# Mutating a minibinder against a Helicobacter UPF0175 family protein

The target is a UPF0175 family protein from Helicobacter.

Target sequence: MKTIQLSVPDEMATLIGNADEQAQILQKALLLYPRIKDQSISYGRAAEILGMKKLDLLDIYGQIGIPIIDYSVAEAQVDLECLKKILKTKPH

Starting minibinder: GPKKPTPEEAEKIARLHVQFAKHFFKKIAKEVGPEALIAQAPILYVALGIRFYELVYDVDPKDLFQ

All structures and binding effects described here are computed predictions, not measurements.

## Round 1: p.His23Ile/p.Ile28Met/p.Leu55Ser

The starting design, the first parent, has no reliable placement on the target, so its contacts are unknown. Is changing its His23 and Ile28 in helix 1 and its Leu55 in helix 2 an upgrade for predicted binding?

No, it is predicted to be a sideways move. The placement remains uncertain, and the parent stays.

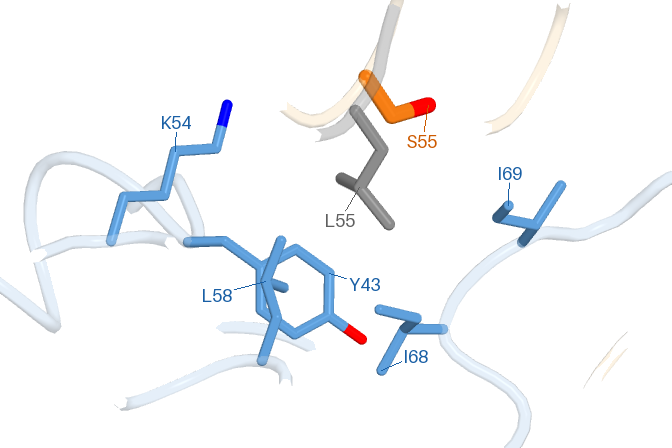
Close-up of p.Leu55Ser with target Tyr43, Lys54, Leu58, Ile68 and Ile69, showing the old side chain in gray, the new one in orange and target residues in blue. These views use one predicted model apiece and draw its polar contacts as dashes; some don't hold up in repeat predictions, and the text doesn't count them.

## Round 2: p.Lys12Phe/p.Ile13Asp/p.Gln19Lys

These mutations remove a positive charge from binder helix 1, add a negative one beside it and place a lysine farther along. Is this variant expected to bind less well than the parent?

Yes, weaker binding is predicted, and the set is dropped. No trustworthy contacts are available to explain the loss.

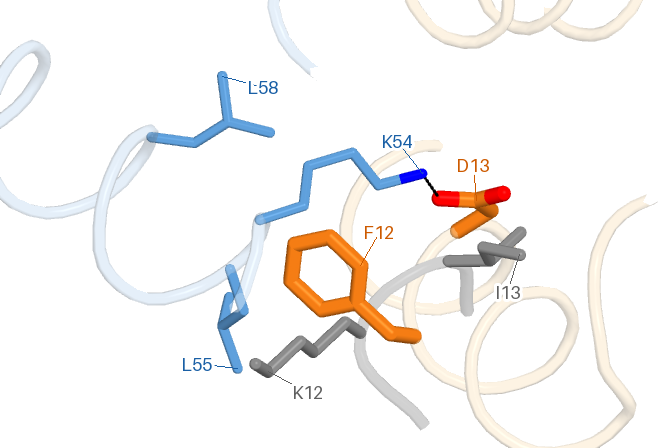
The p.Lys12Phe/p.Ile13Asp sites with target Lys54, Leu55 and Leu58, the old binder overlaid on the new pose.

## Round 3: p.Leu16Arg

Hydrophobic Leu16 in binder helix 1 becomes a long, positively charged arginine. Assuming this variant were built, would it be expected to beat the parent at binding?

Probably not; it is predicted to fall short. Neither design docks convincingly, so a preference for a nonpolar residue here is only a guess.

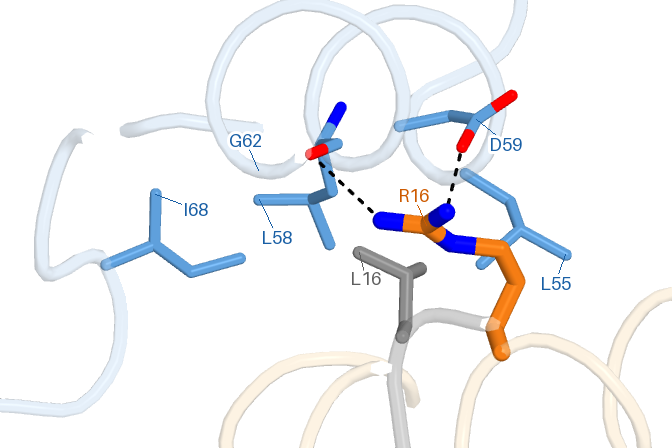
The p.Leu16Arg site with target Leu55, Leu58, Asp59, Gly62 and Ile68.

## Round 4: p.Leu16His

The same leucine now gives way to histidine, a polar ring that is mostly uncharged. Is the effect on modelled affinity enhancing, neutral or detrimental?

Detrimental, by prediction, so the leucine stays. The pose is still unresolved, but the losses with both arginine and histidine suggest that polarity or shape matters beyond charge alone.

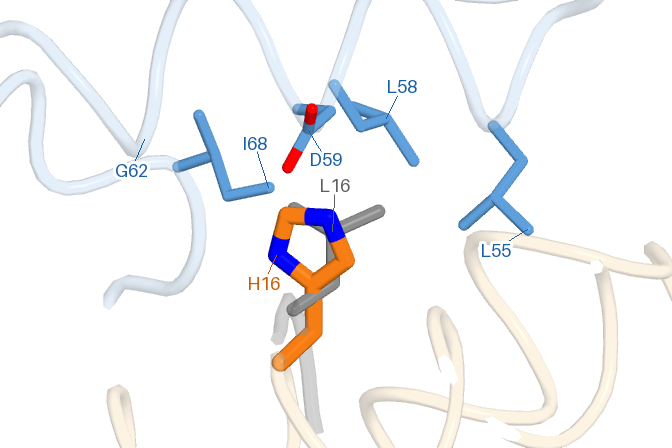
The p.Leu16His site with target Leu55, Leu58, Asp59, Gly62 and Ile68.

## Round 5: p.Gln19Leu

Binder Gln19, in helix 1, trades its amide for a hydrocarbon branch. Is that an upgrade over the parent?

No, predicted binding is about the same, and the parent is retained. Extra hydrophobic surface here does not settle the binder into a clear pose.

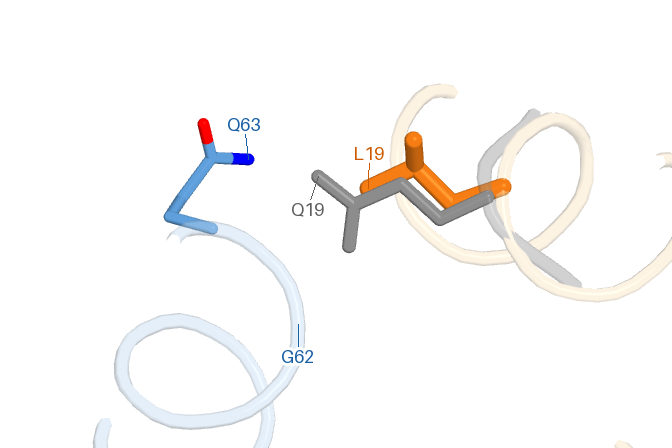
The p.Gln19Leu site with target Gly62 and Gln63.

## Round 6: p.Lys12Tyr/p.Phe24Ser/p.Arg51Met

Binder helix 1 gains a ring at position 12 and loses one at 24, while each helix sheds a positive charge. Would one expect this variant to bind less well than the parent?

Yes, weaker binding is expected, and the variant is set aside. With simultaneous mutations and no dependable pose, the cause stays open.

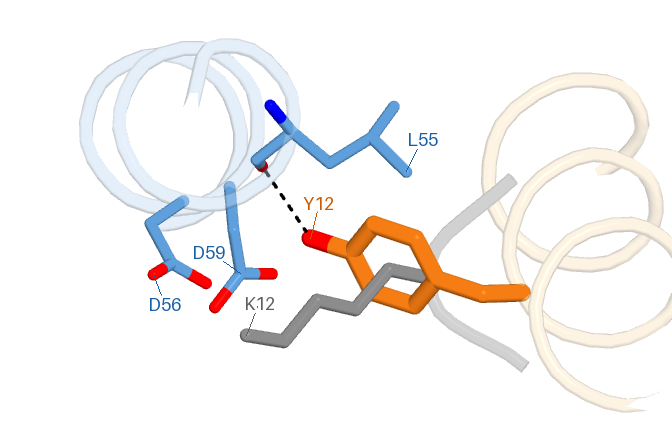
The p.Lys12Tyr site with target Leu55, Asp56 and Asp59.

## Round 7: p.Ile28Tyr

Ile28 in binder helix 1, whose contacts are undefined, becomes a larger aromatic residue with a hydroxyl tip. If built, would this variant beat the parent?

Most likely, yes: predicted binding improves greatly, and it becomes the parent. The binder now has a credible pose, with its Tyr28 resting against target Val73. The broad ring may supply an anchor that neither isoleucine nor the methionine of round 1 can provide.

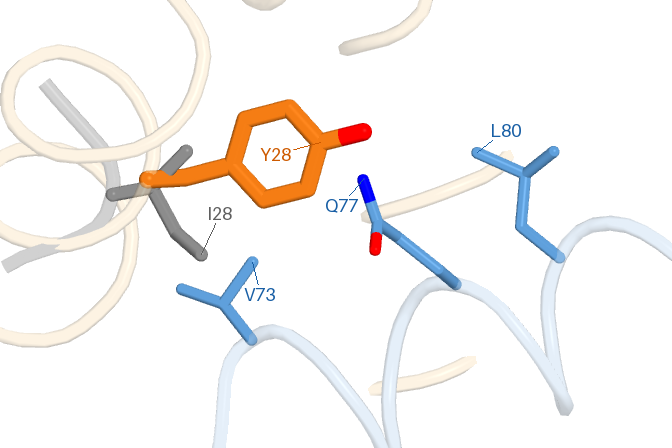
The p.Ile28Tyr site with target Val73, Gln77 and Leu80.

## Round 8: p.Leu16Val/p.Gln19Leu/p.His23Ile

In helix 1, binder Leu16 touches target Leu58, Asp59 and Ile68. Binder Gln19 hydrogen-bonds to the backbone of target Gly62, and binder His23 lies against target Pro67. Is replacing all three enhancing, neutral or detrimental?

Neutral, as modelled, so the parent stays. The new Val16 falls short of target Ile68, Leu19 touches target Gly62 and Gln63 without the hydrogen bond, and Ile23 adds target Gly65. Elsewhere, binder Phe20 reaches target Ile68 while binder Glu9 leaves target Leu55. Gains and losses plausibly cancel.

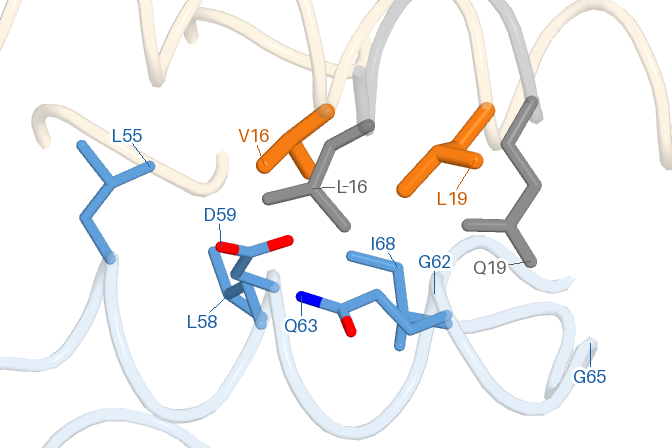
The p.Leu16Val/p.Gln19Leu sites with target residues including Leu58, Asp59, Gly62, Gln63 and Ile68.

## Round 9: p.Phe52Leu

Binder Phe52, in helix 2, sits against target Ile69. Is a smaller, aliphatic leucine an upgrade?

Yes, it is a predicted upgrade and is carried forward. Leu52 keeps the same partner, binder Val56 now meets target Leu55, and binder Phe24 gains target Ser72, although binder Glu9 loses its salt bridge to target Lys53. Less bulk probably lets the neighbouring residues settle closer.

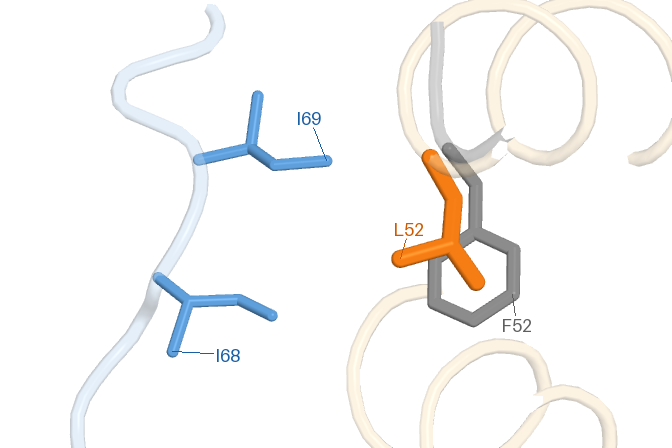
The p.Phe52Leu site with target Ile68 and Ile69.

## Round 10: p.Phe20Ala/p.Phe24Gln/p.Gln40Asn

In binder helix 1, Phe20 touches target Ile69, and Phe24 covers target Tyr71, Ser72, Val73 and Ala76. In helix 2, Gln40 meets target Leu80. Is weaker binding expected with both rings removed and the amide side chain shortened?

No; better binding is predicted, and this becomes the parent. Binder Ala20 still touches target Ile69, binder Gln24 hydrogen-bonds to the backbone of target Tyr71, and binder Asn40 adds a hydrogen bond to target Lys84. Target Asp70 gains a hydrogen bond from binder His23 and a salt bridge from binder Lys27, while binder Leu55 leaves target Tyr43. Smaller side chains may give polar groups access to this target loop, though no mutation can be credited alone.

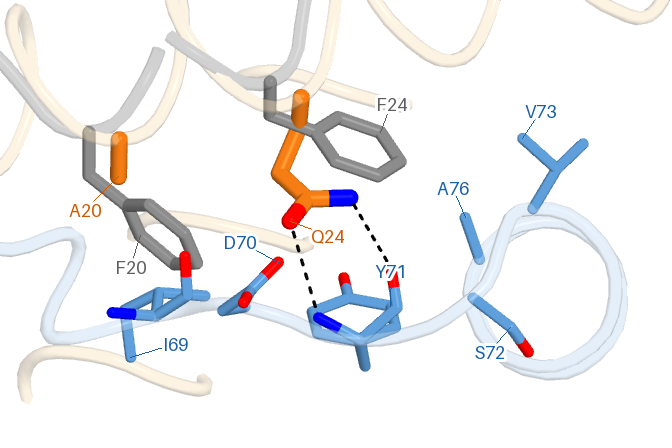
The p.Phe20Ala/p.Phe24Gln sites with target Ile69, Asp70, Tyr71, Ser72, Val73 and Ala76.

## Round 11: p.Phe65Asn

Phe65, in the binder's terminal loop, has no lasting contact with the target. Assuming a variant with polar asparagine there were built, would it beat the parent?

Probably not; they are predicted to be even, and phenylalanine stays. Asparagine finds no steady partner either, which likely explains the tie.

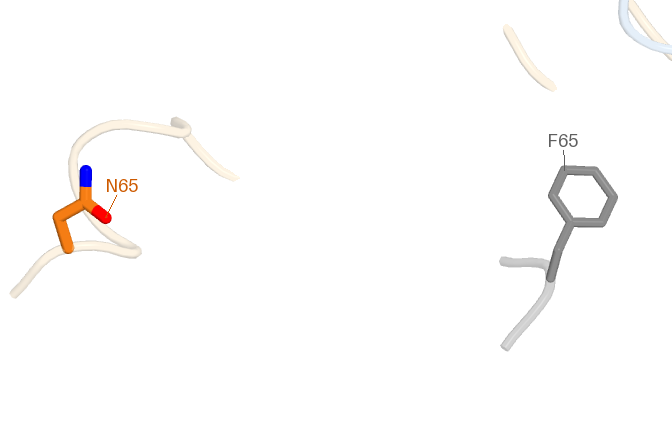
The p.Phe65Asn site, with the old binder overlaid on the new pose and no target residue near enough to draw.

## Round 12: p.Ile13Val/p.Leu16Asp/p.Leu55Lys

In binder helix 1, Ile13 touches target Leu55, and Leu16 meets target Leu58, Asp59 and Ile68. The binder's own Leu55, in helix 2, leans on target Leu58 and makes a backbone hydrogen bond to target Lys54. How should trimming the first and charging the other two be classified: enhancing, neutral or detrimental?

Strongly detrimental in the prediction, so the parent stays. The variant no longer has a reliable pose. Charges probably sit badly on this hydrophobic patch, and binder Asp16 could repel target Asp59. That fits the earlier losses with polar residues at position 16, though the mutations are not separated here.

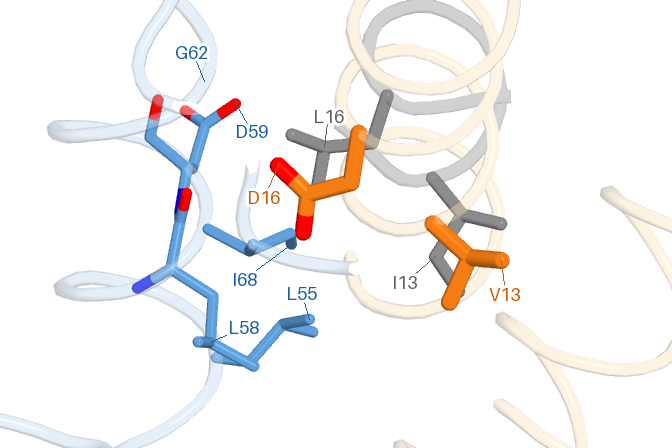
The p.Ile13Val/p.Leu16Asp sites with target Leu55, Leu58, Asp59, Gly62 and Ile68.

## Round 13: p.Val56Lys

Binder Val56, in helix 2, nestles against target Leu55. Is a long, charged lysine an upgrade?

No, it is a large predicted downgrade and is discarded. Lys56 holds no steady contact, binder Tyr28 stops packing against target Gln77, and binder Asn40 loses target Leu80 and Lys84. New contacts from binder Leu44 and Ala47 around target Tyr71 do not compensate. The charge may be excluded from the nonpolar patch, shifting the whole binder.

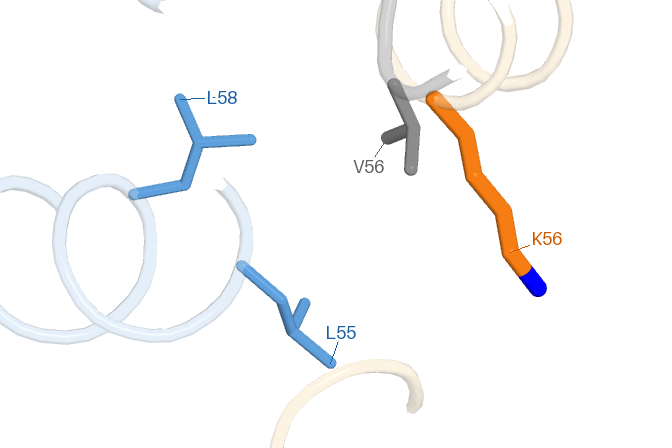
The p.Val56Lys site with target Leu55 and Leu58.

## Round 14: p.Lys12Asn/p.Arg51His/p.Phe65Met

Binder Lys12, in helix 1, forms a salt bridge with target Asp56 and touches target Leu55 and Asp59. Binder Arg51, in helix 2, pairs with target Asp79, while Phe65 in the binder's loop has no stable partner. Is weaker binding expected after replacing them?

Yes, much weaker binding is predicted, and the parent is kept. Binder Asn12 hydrogen-bonds to the backbone of target Leu55. Binder His51 hydrogen-bonds to target Asp79 and touches target Ile69 and Tyr71, while binder Met65 stays unengaged. Losing the salt bridges is the likely cost, although the share of each is unknown.

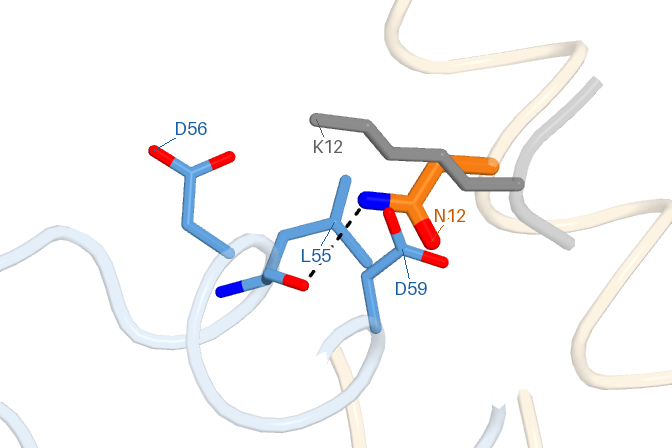
The p.Lys12Asn site with target Leu55, Asp56 and Asp59.

## Round 15: p.Glu54Ala

Binder Glu54, in helix 2, makes no persistent target contact. If the alanine variant were built, would it beat the parent?

Most likely, yes; predicted binding improves, and the mutation is kept. Ala54 has no steady partner either, so direct contacts do not explain the gain. Binder Phe65, however, now lies against target Asp79 and Cys82. Alanine may stabilize the helix or let the terminal loop approach.

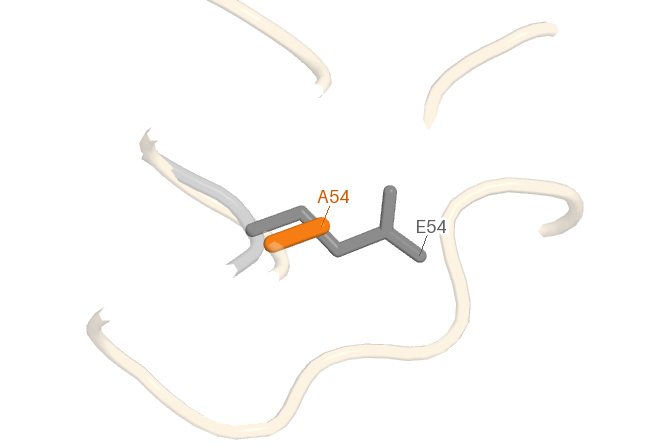
The p.Glu54Ala site, with no target residue near enough to draw.

## Round 16: p.Leu52Phe

Binder Leu52, in helix 2, touches target Ile69. Is restoring phenylalanine in the present parent enhancing, neutral or detrimental?

Detrimental to predicted affinity, so leucine stays. Phe52 meets target Ile68 instead, and binder Leu16 loses that residue. Binder Leu55 exchanges target Ile69 for target Tyr43, and binder Val56 loses target Leu55. In agreement with round 9, the ring seems to crowd its neighbours.

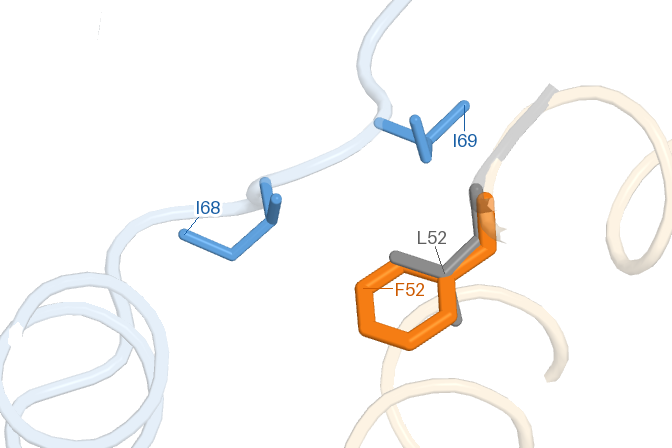
The p.Leu52Phe site with target Ile68 and Ile69.

## What this target wants from a binder

The best design comes from round 15 and carries p.Phe20Ala/p.Phe24Gln/p.Ile28Tyr/p.Gln40Asn/p.Phe52Leu/p.Glu54Ala. It has a well-defined modelled interface and is predicted to bind far better than the start.

Final sequence: GPKKPTPEEAEKIARLHVQAAKHQFKKYAKEVGPEALIANAPILYVALGIRLYALVYDVDPKDLFQ

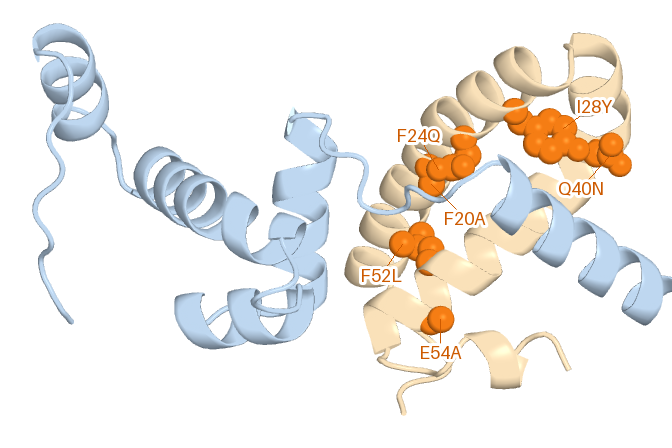
The final complex, with the target pale blue, the binder pale orange and side chains that differ from the start as orange spheres.

The predictions favor aliphatic side chains at binder positions 13, 16, 52, 55 and 56, covering the patch formed by target Leu55, Leu58, Ile68 and Ile69. Binder Ile43, Leu44, Val46, Ile50 and Phe65 cover another patch around target Leu80 and Leu83, although the first four are never varied. Tyrosine at binder position 28, against target Val73 and Gln77, brings the clearest predicted gain.

Around this core, the predictions favor positive binder residues facing target acids: Lys12 with Asp56, Arg15 with Asp59, Lys27 with Asp70 and Arg51 with Asp79. They also favor alanine at binder position 54 and, as a group, a small residue at 20 with hydrogen-bonding amides at 24 and 40.

They argue against polar or charged residues at binder position 16, lysine at 56, phenylalanine at 52, and giving up the positive charges at 12 and 51 together.